# Shaping a Nanobody Against SsgA

An arginine projects from a helix of SsgA, a Streptacidiphilus sporulation and cell division protein, at the edge of a leucine-rich surface. That is where our nanobody sits. Nothing here is measured: every structure and every effect is a prediction.

Target sequence: MSMRISHDLIAYQVLSDRRSRAVATRLEYDDRRPHEVRVVFHTDRRDAVAWVFARDLLLDGLGAPSGCGDVRIQPSARGDGHLLSLLLTGEDGVALIELPAAEVGAFALQSLRLVPRGREPQPPDLDALTAQLLA

Starting nanobody: QVQLVESGGGLVQPGGRLRLSCAASGFTSPISVMQWYRQSPGTERELVAAIVLILSVTDYGDSVKGRFTISRDNAKTTVYLEMNSLKPEDTATYYCSALVRGEEYWGRGTQVTVSS

Predicted starting complex, target first:
């Protein structure tokens, strides 16, 4: 039986120095994929864009710049400590998203309560393996 | 040199209180998360409390929620665990951990014994 954590929040896509767009956002963590987190953005009425990246990248990003590829996370200079900056690099460009830091922090701590680091499930028996996507 | 040093453990009667401290020193990179775990002989380590240092966002294990409080000292990288309404089942060695750049560091632990 698997356990999942889901947090709904409003993120803001930064469009310019003074303009942003609210984006309905869901954070998801599933103990069947304990090393990763999933962020789902609902950019239009029915369109959803999902990004999957390492939980450790998120955890590190709560305190300092984290990531070196398509996903980078850090505390935002714009929010007086209340925002996280999420930089997403896709095929068609770069998106800068700001997330409420306290809600993301709470989600991240809840993921650690569900599956502590070093306590990820081992495969049952010798013939069962959990494949992991390395970020 | 990187160190986490727990202190404040001891013997206390049921219903009593204690305050544990975890002093972090020697870290050259920011600590993102600090946690308290506990372990009794013959059991797995149990999450007690966690804090995101820069945000002061906290979380607690179900067995201690409402009785224990995790907090931090802004002037030092020190985290506290205030334990109220202590019960015999809280008897354990309490360990502090710190998450830094994808690595997890542990202290040596401090003993808490709740007994009449």
């Amino acid at each position: 039986m698997s356990m999942r954590i889901s947090h709904d929040l409003i993120a803001y896509q930064v469009l310019s120095d003074r303009r942003s767009r609210a984006v309905a956002t869901r954070l998801e963590y599933d103990d069947r994929r304990p090393h990763e987190v999933r962020v789902v953005f609902h950019t239009d009425r029915r369109d959803a864009v999902a990004w999957v990246f390492a939980r450790d990248l998120l955890l590190d990003g709560l305190g300092a710049p984290s990531g070196c590829g398509d996903v980078r996370i850090q505390p935002s200079a714009r929010g007086d400590g209340h925002l996280l900056s999420l930089l997403l690099t896709g095929e068609d460009g770069v998106a800068l998203i700001e997330l409420p830091a306290a809600e993301v922090g709470a989600f991240a701590l809840q993921s650690l309560r569900l599956v502590p680091r070093g306590r990820e499930p081992q495969p049952p028996d010798l013939d069962a393996l959990t494949a992991q996507l390395l970020a | 040199q990187v160190q986490l040093v727990e202190s404040g453990g001891g013997l206390v009667q049921p219903g009593g209180r204690l305050r544990l401290s975890c002093a972090a020193s020697g870290f050259t990179s920011p600590i993102s998360v600090m946690q308290w775990y506990r372990q009794s002989p013959g059991t797995e380590r149990e999450l007690v409390a966690a804090i995101v240092l820069i945000l002061s966002v906290t979380d607690y294990g179900d067995s201690v929620k409402g009785r224990f409080t995790i907090s931090r000292d802004n002037a030092k990288t020190t985290v506290y665990l205030e334990m109220n309404s202590l019960k015999p089942e809280d008897t354990a060695t309490y360990y502090c951990s710190a998450l830094v750049r994808g690595e997890e560091y542990w202290g040596r632990g401090t003993q808490v014994t709740v007994s009449s």

Numbering runs sequentially along each chain, not by an antibody scheme. Substitutions are always in the binder, and each mutant is compared with the baseline, the best design so far.

## 1. A50G+E104Q

How would binding shift with A50G+E104Q? It would probably strengthen, and this mutant becomes the baseline.

In CDR2, Ala50 rests against target Leu109, which glycine only grazes. In CDR3, Gln104 stays against target Arg117 but gives up glutamate's salt bridge. Lost contacts do not explain a gain, though glycine may let the surfaces settle closer.

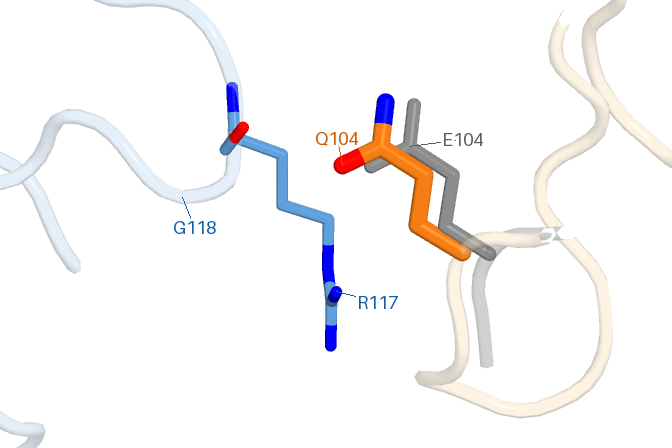
E104Q beside target Arg117 and Gly118, with the old side chain gray, the new one orange and target residues blue. In every panel, a dashed line is a polar contact in that particular model; the text follows the consensus of the predictions, so the two can differ.

## 2. G50A+G102Q

Suppose someone claims that G50A+G102Q binds better. Do you agree? The prediction disagrees: it binds worse.

Alanine regains target Leu109. Gln102 keeps glycine's backbone hydrogen bonds to target Asp60 and Arg117 and also reaches target Asp56. Added contact evidently guarantees nothing, and either position may prefer glycine.

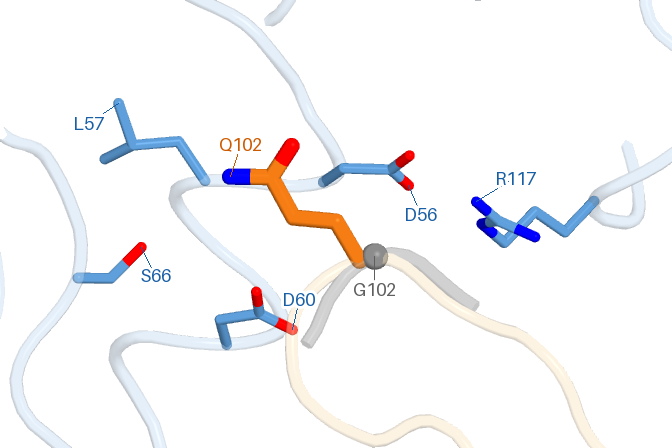
G102Q with target Asp56, Asp60 and Arg117.

## 3. S32L+L55A

Is S32L+L55A favourable or unfavourable? It is predicted to be strongly unfavourable.

Ser32 in CDR1 hydrogen-bonds to the backbone of target Leu59. Leucine has no hydroxyl and leans on target Gly63 instead. In CDR2, shortening Leu55 removes its contact with target Ala101. Either loss could matter.

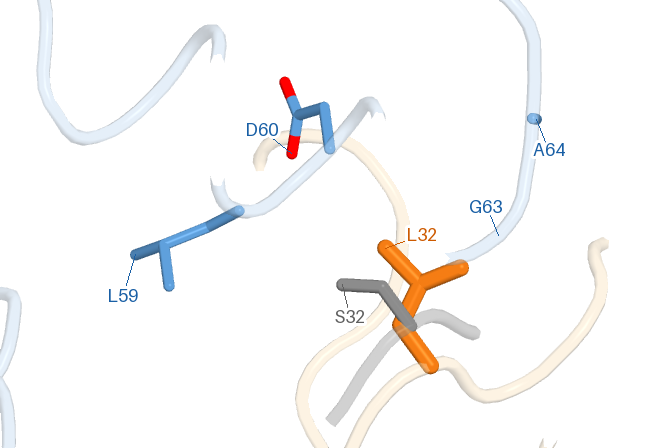
S32L near target Leu59 and Gly63.

## 4. G50T+R101I

Where does G50T+R101I land relative to the baseline? Far below it, with no reliable binding mode predicted.

Threonine puts a branched side chain where glycine skims target Leu109, so crowding is plausible. Arg101 in CDR3 bonds to target Asp60 through its backbone, which isoleucine could also do in principle. Without a trustworthy structure, the cause stays open.

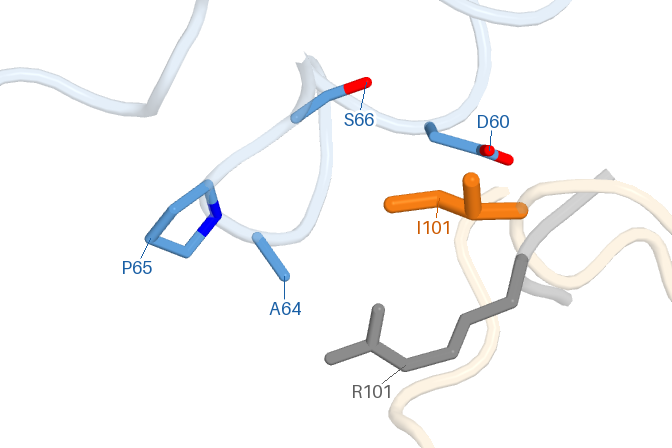
R101I laid onto the baseline pose, near target Asp60 and Pro65.

## 5. P30I+D59E

Does P30I+D59E hold on as well as before? No, it is expected to hold far less well.

In CDR1, Pro30 lies against target Ala64, whereas isoleucine merely brushes Gly63. In CDR2, Glu59 keeps aspartate's contact with target Leu109 and its salt bridge to Arg113, and also reaches Gln110. The contacts hardly explain so large a drop, but preserving charge does not protect this mutant.

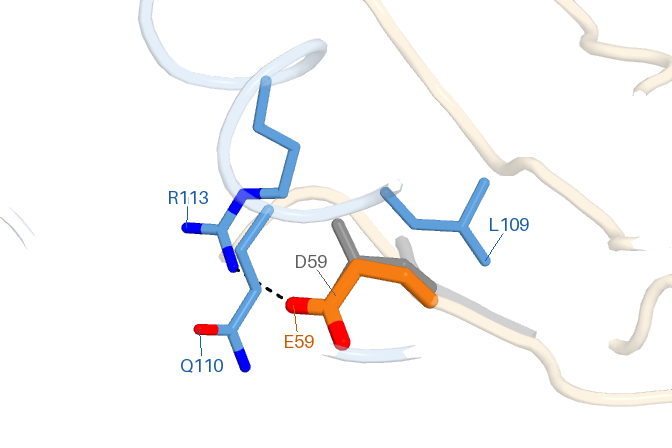
D59E with target Leu109, Gln110 and Arg113.

## 6. P30S+V100A

Is P30S+V100A a stronger binder, a weaker one or unchanged? The prediction is essentially unchanged, so the baseline stays.

Ser30 makes only glancing contact with target Gly63 and Ala64. Position 100 in CDR3 just skims target Asp60, whether valine or alanine. Neither proline nor valine appears indispensable.

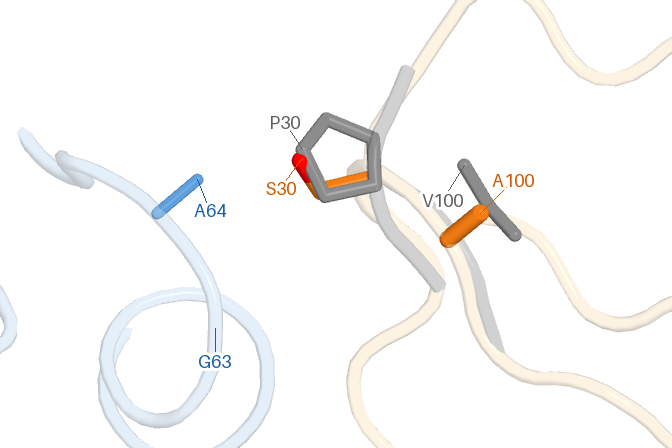
P30S+V100A with target Gly63 and Ala64.

## 7. L55M+T58P

What would L55M+T58P do to binding? It would likely weaken it.

Met55 leaves target Ala101 for the loop at Gly81 and His82. Position 58 remains marginal to target Leu109, but proline removes a backbone NH and may distort CDR2. We cannot separate the two effects.

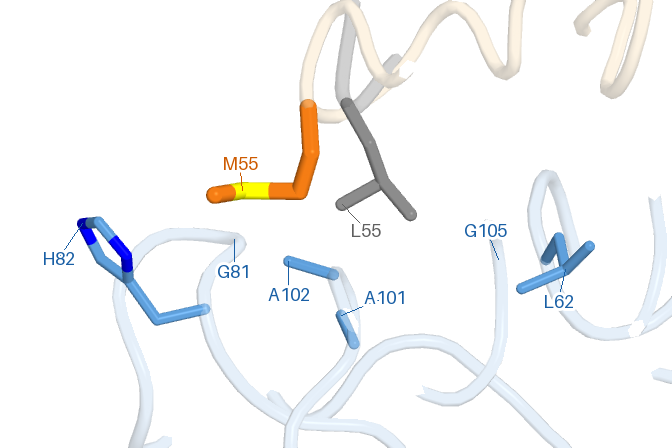
L55M among target Gly81, His82 and Ala101.

## 8. G50L+D59S

Would you agree that G50L+D59S improves on the baseline? It is predicted to be far worse, with no credible docked arrangement.

Leucine adds bulk beside target Leu109, and serine removes the charge that pairs with target Arg113. Every enlargement of Gly50 has accompanied a decline, though always alongside another substitution.

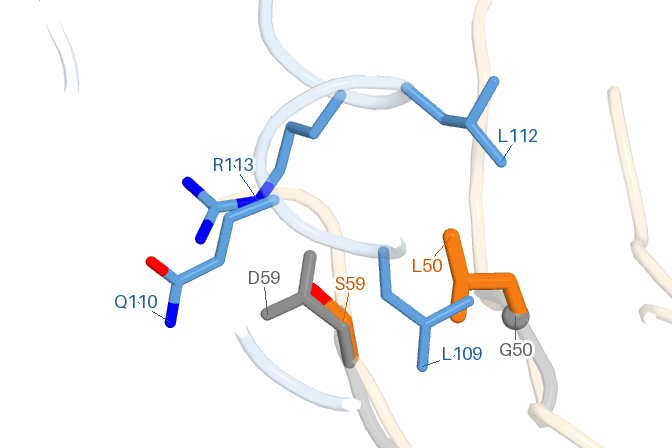
D59S+G50L laid onto the baseline pose, near target Leu109 and Arg113.

## 9. P30T+V100A

Does P30T+V100A help or hurt? It is predicted to help, and we carry both substitutions forward.

Thr30 sits against both target Gly63 and Ala64, while Ala100 remains peripheral to target Asp60. Mutant 6 also has V100A, so the comparison isolates threonine against serine. The extra methyl probably fits this shallow surface, which the larger isoleucine scarcely engages.

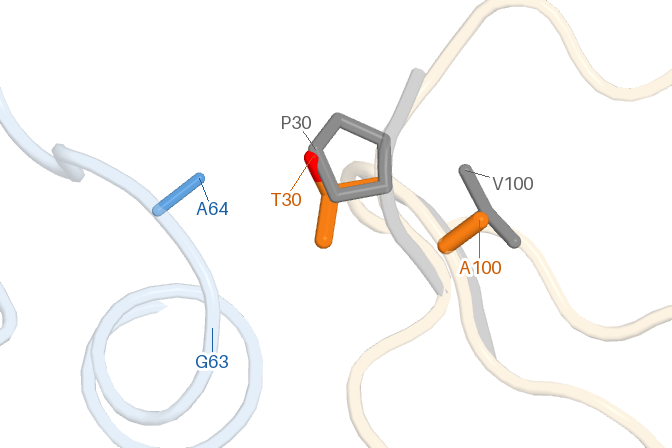
P30T+V100A with target Gly63 and Ala64.

## 10. Q35A+R101K

Does Q35A+R101K fall above or below the baseline? The prediction puts it far below.

Ala35 loses glutamine's light touch on target Leu112, and Lys101 keeps both the positive charge and the backbone bond to target Asp60. Such small changes explain little. Elsewhere, binder Asp59 lies less snugly against target Arg113, hinting at a shifted fit.

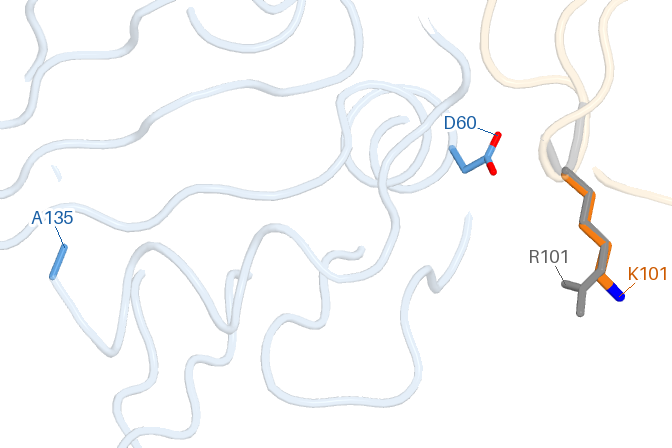
R101K near target Asp60.

## 11. I54A+L99G

Does I54A+L99G keep its grip? No, the computed grip is weaker.

Position 54 in CDR2 only grazes target Leu62 either way. Leu99 in CDR3, however, nestles against target Leu112 and Arg117, and glycine leaves almost none of that contact. Framework Glu44 and Arg45 also lose their bonds to target Arg119, so removing the leucine may loosen this whole flank.

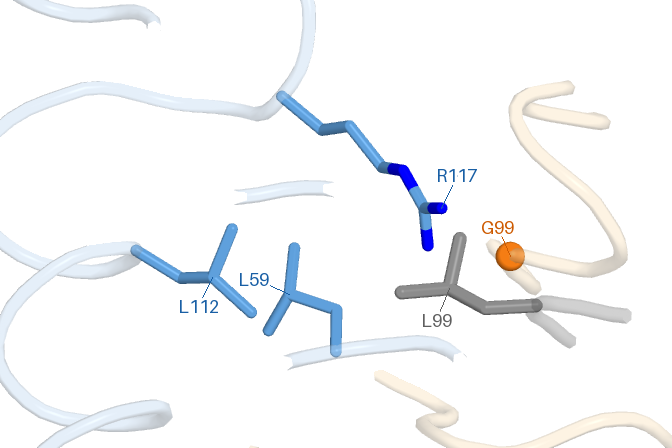
L99G with target Leu112 and Arg117.

## 12. S32A+D59P

Would you file S32A+D59P under stronger, weaker or unchanged? Much weaker, by prediction, and no dependable complex emerges.

Alanine lacks the hydroxyl that bonds to target Leu59, and proline cannot form a salt bridge with target Arg113. Removing both polar anchors together is a plausible cause.

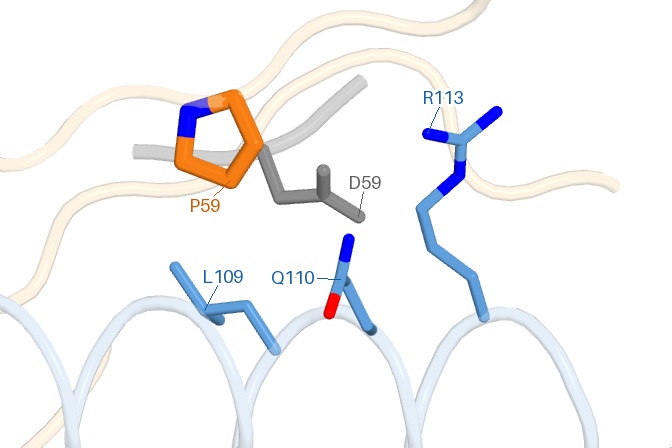
D59P beside target Leu109, Gln110 and Arg113.

## 13. S29F+I54L

How would binding respond to S29F+I54L? It would probably weaken sharply.

Position 29 makes no lasting contact before or after. Leu54 trades a faint touch on target Leu62 for contact with Gly63 and Pro75. Meanwhile, binder Thr30 loses target Gly63 and Ala64, and binder Ser32 loses its hydrogen bond. Either substitution may be displacing CDR1.

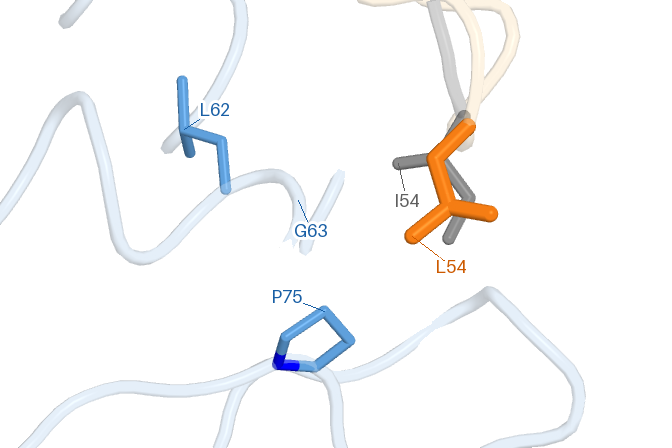
I54L among target Leu62, Gly63 and Pro75.

## 14. D59S+R101K

Is it fair to call D59S+R101K the better binder? No, it is modelled as far worse.

Ser59 still meets target Leu109 but loses Arg113, salt bridge included. Lys101 retains the backbone bond to target Asp60. The lost charge pair is an attractive explanation, but R101K also appears in mutant 10 and may share the blame.

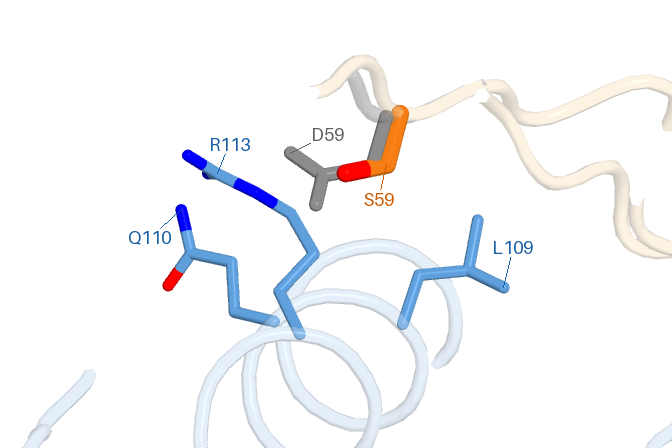
D59S with target Leu109 and Arg113.

## 15. I54R+L55W

Is I54R+L55W favourable for binding? Yes, it is predicted to be favourable, and it becomes the baseline.

Arg54 lies against target Pro75, where isoleucine only brushed Leu62. Trp55 keeps leucine's contact with target Ala101, adds Leu62 and Pro75, and hydrogen-bonds to the backbone of Gly81. An indole offers both a broad nonpolar face and an NH donor, which seems to suit this pocket, although the credit belongs to the pair. Binder Thr30 gives up target Ala64.

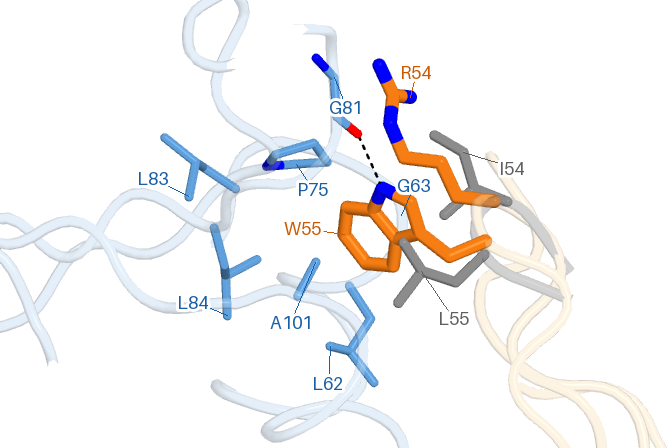
I54R+L55W among target Leu62, Pro75, Gly81 and Ala101.

## What SsgA wants from a binder

The best design carries P30T+A50G+I54R+L55W+V100A+E104Q. It is predicted to bind far better than the start, with a confidently modelled interface.

Final nanobody: QVQLVESGGGLVQPGGRLRLSCAASGFTSTISVMQWYRQSPGTERELVAGIVLRWSVTDYGDSVKGRFTISRDNAKTTVYLEMNSLKPEDTATYYCSALARGEQYWGRGTQVTVSS

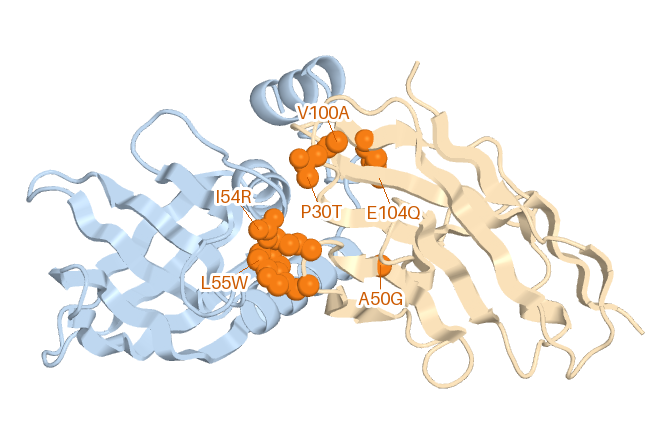
The final complex, with the target pale blue, the binder pale orange and side chains that differ from the start as orange spheres.

The predictions favor nonpolar coverage from CDR2: Val52 over target Leu62 and Leu109, Val57 along the helix at target Ala102 and Ala106, and Trp55 with Arg54 at target Pro75. Binder position 50 seems best left as glycine, and position 30 suits threonine.

They also favor keeping the polar anchors: binder Asp59 paired with target Arg113, Ser32 bonded to target Leu59, and the backbone of Arg101 and Gly102 meeting target Asp60, with Gly102 also reaching Arg117. Framework Glu44 and Arg45 hold target Arg119, while binder position 104 can do without a charge.

They discourage bulk at binder position 50, stripping the side chains from 55 or 99, proline at 58, and replacing Ser32, Asp59 or Arg101, even conservatively. Because substitutions come in pairs, each warning remains an inference.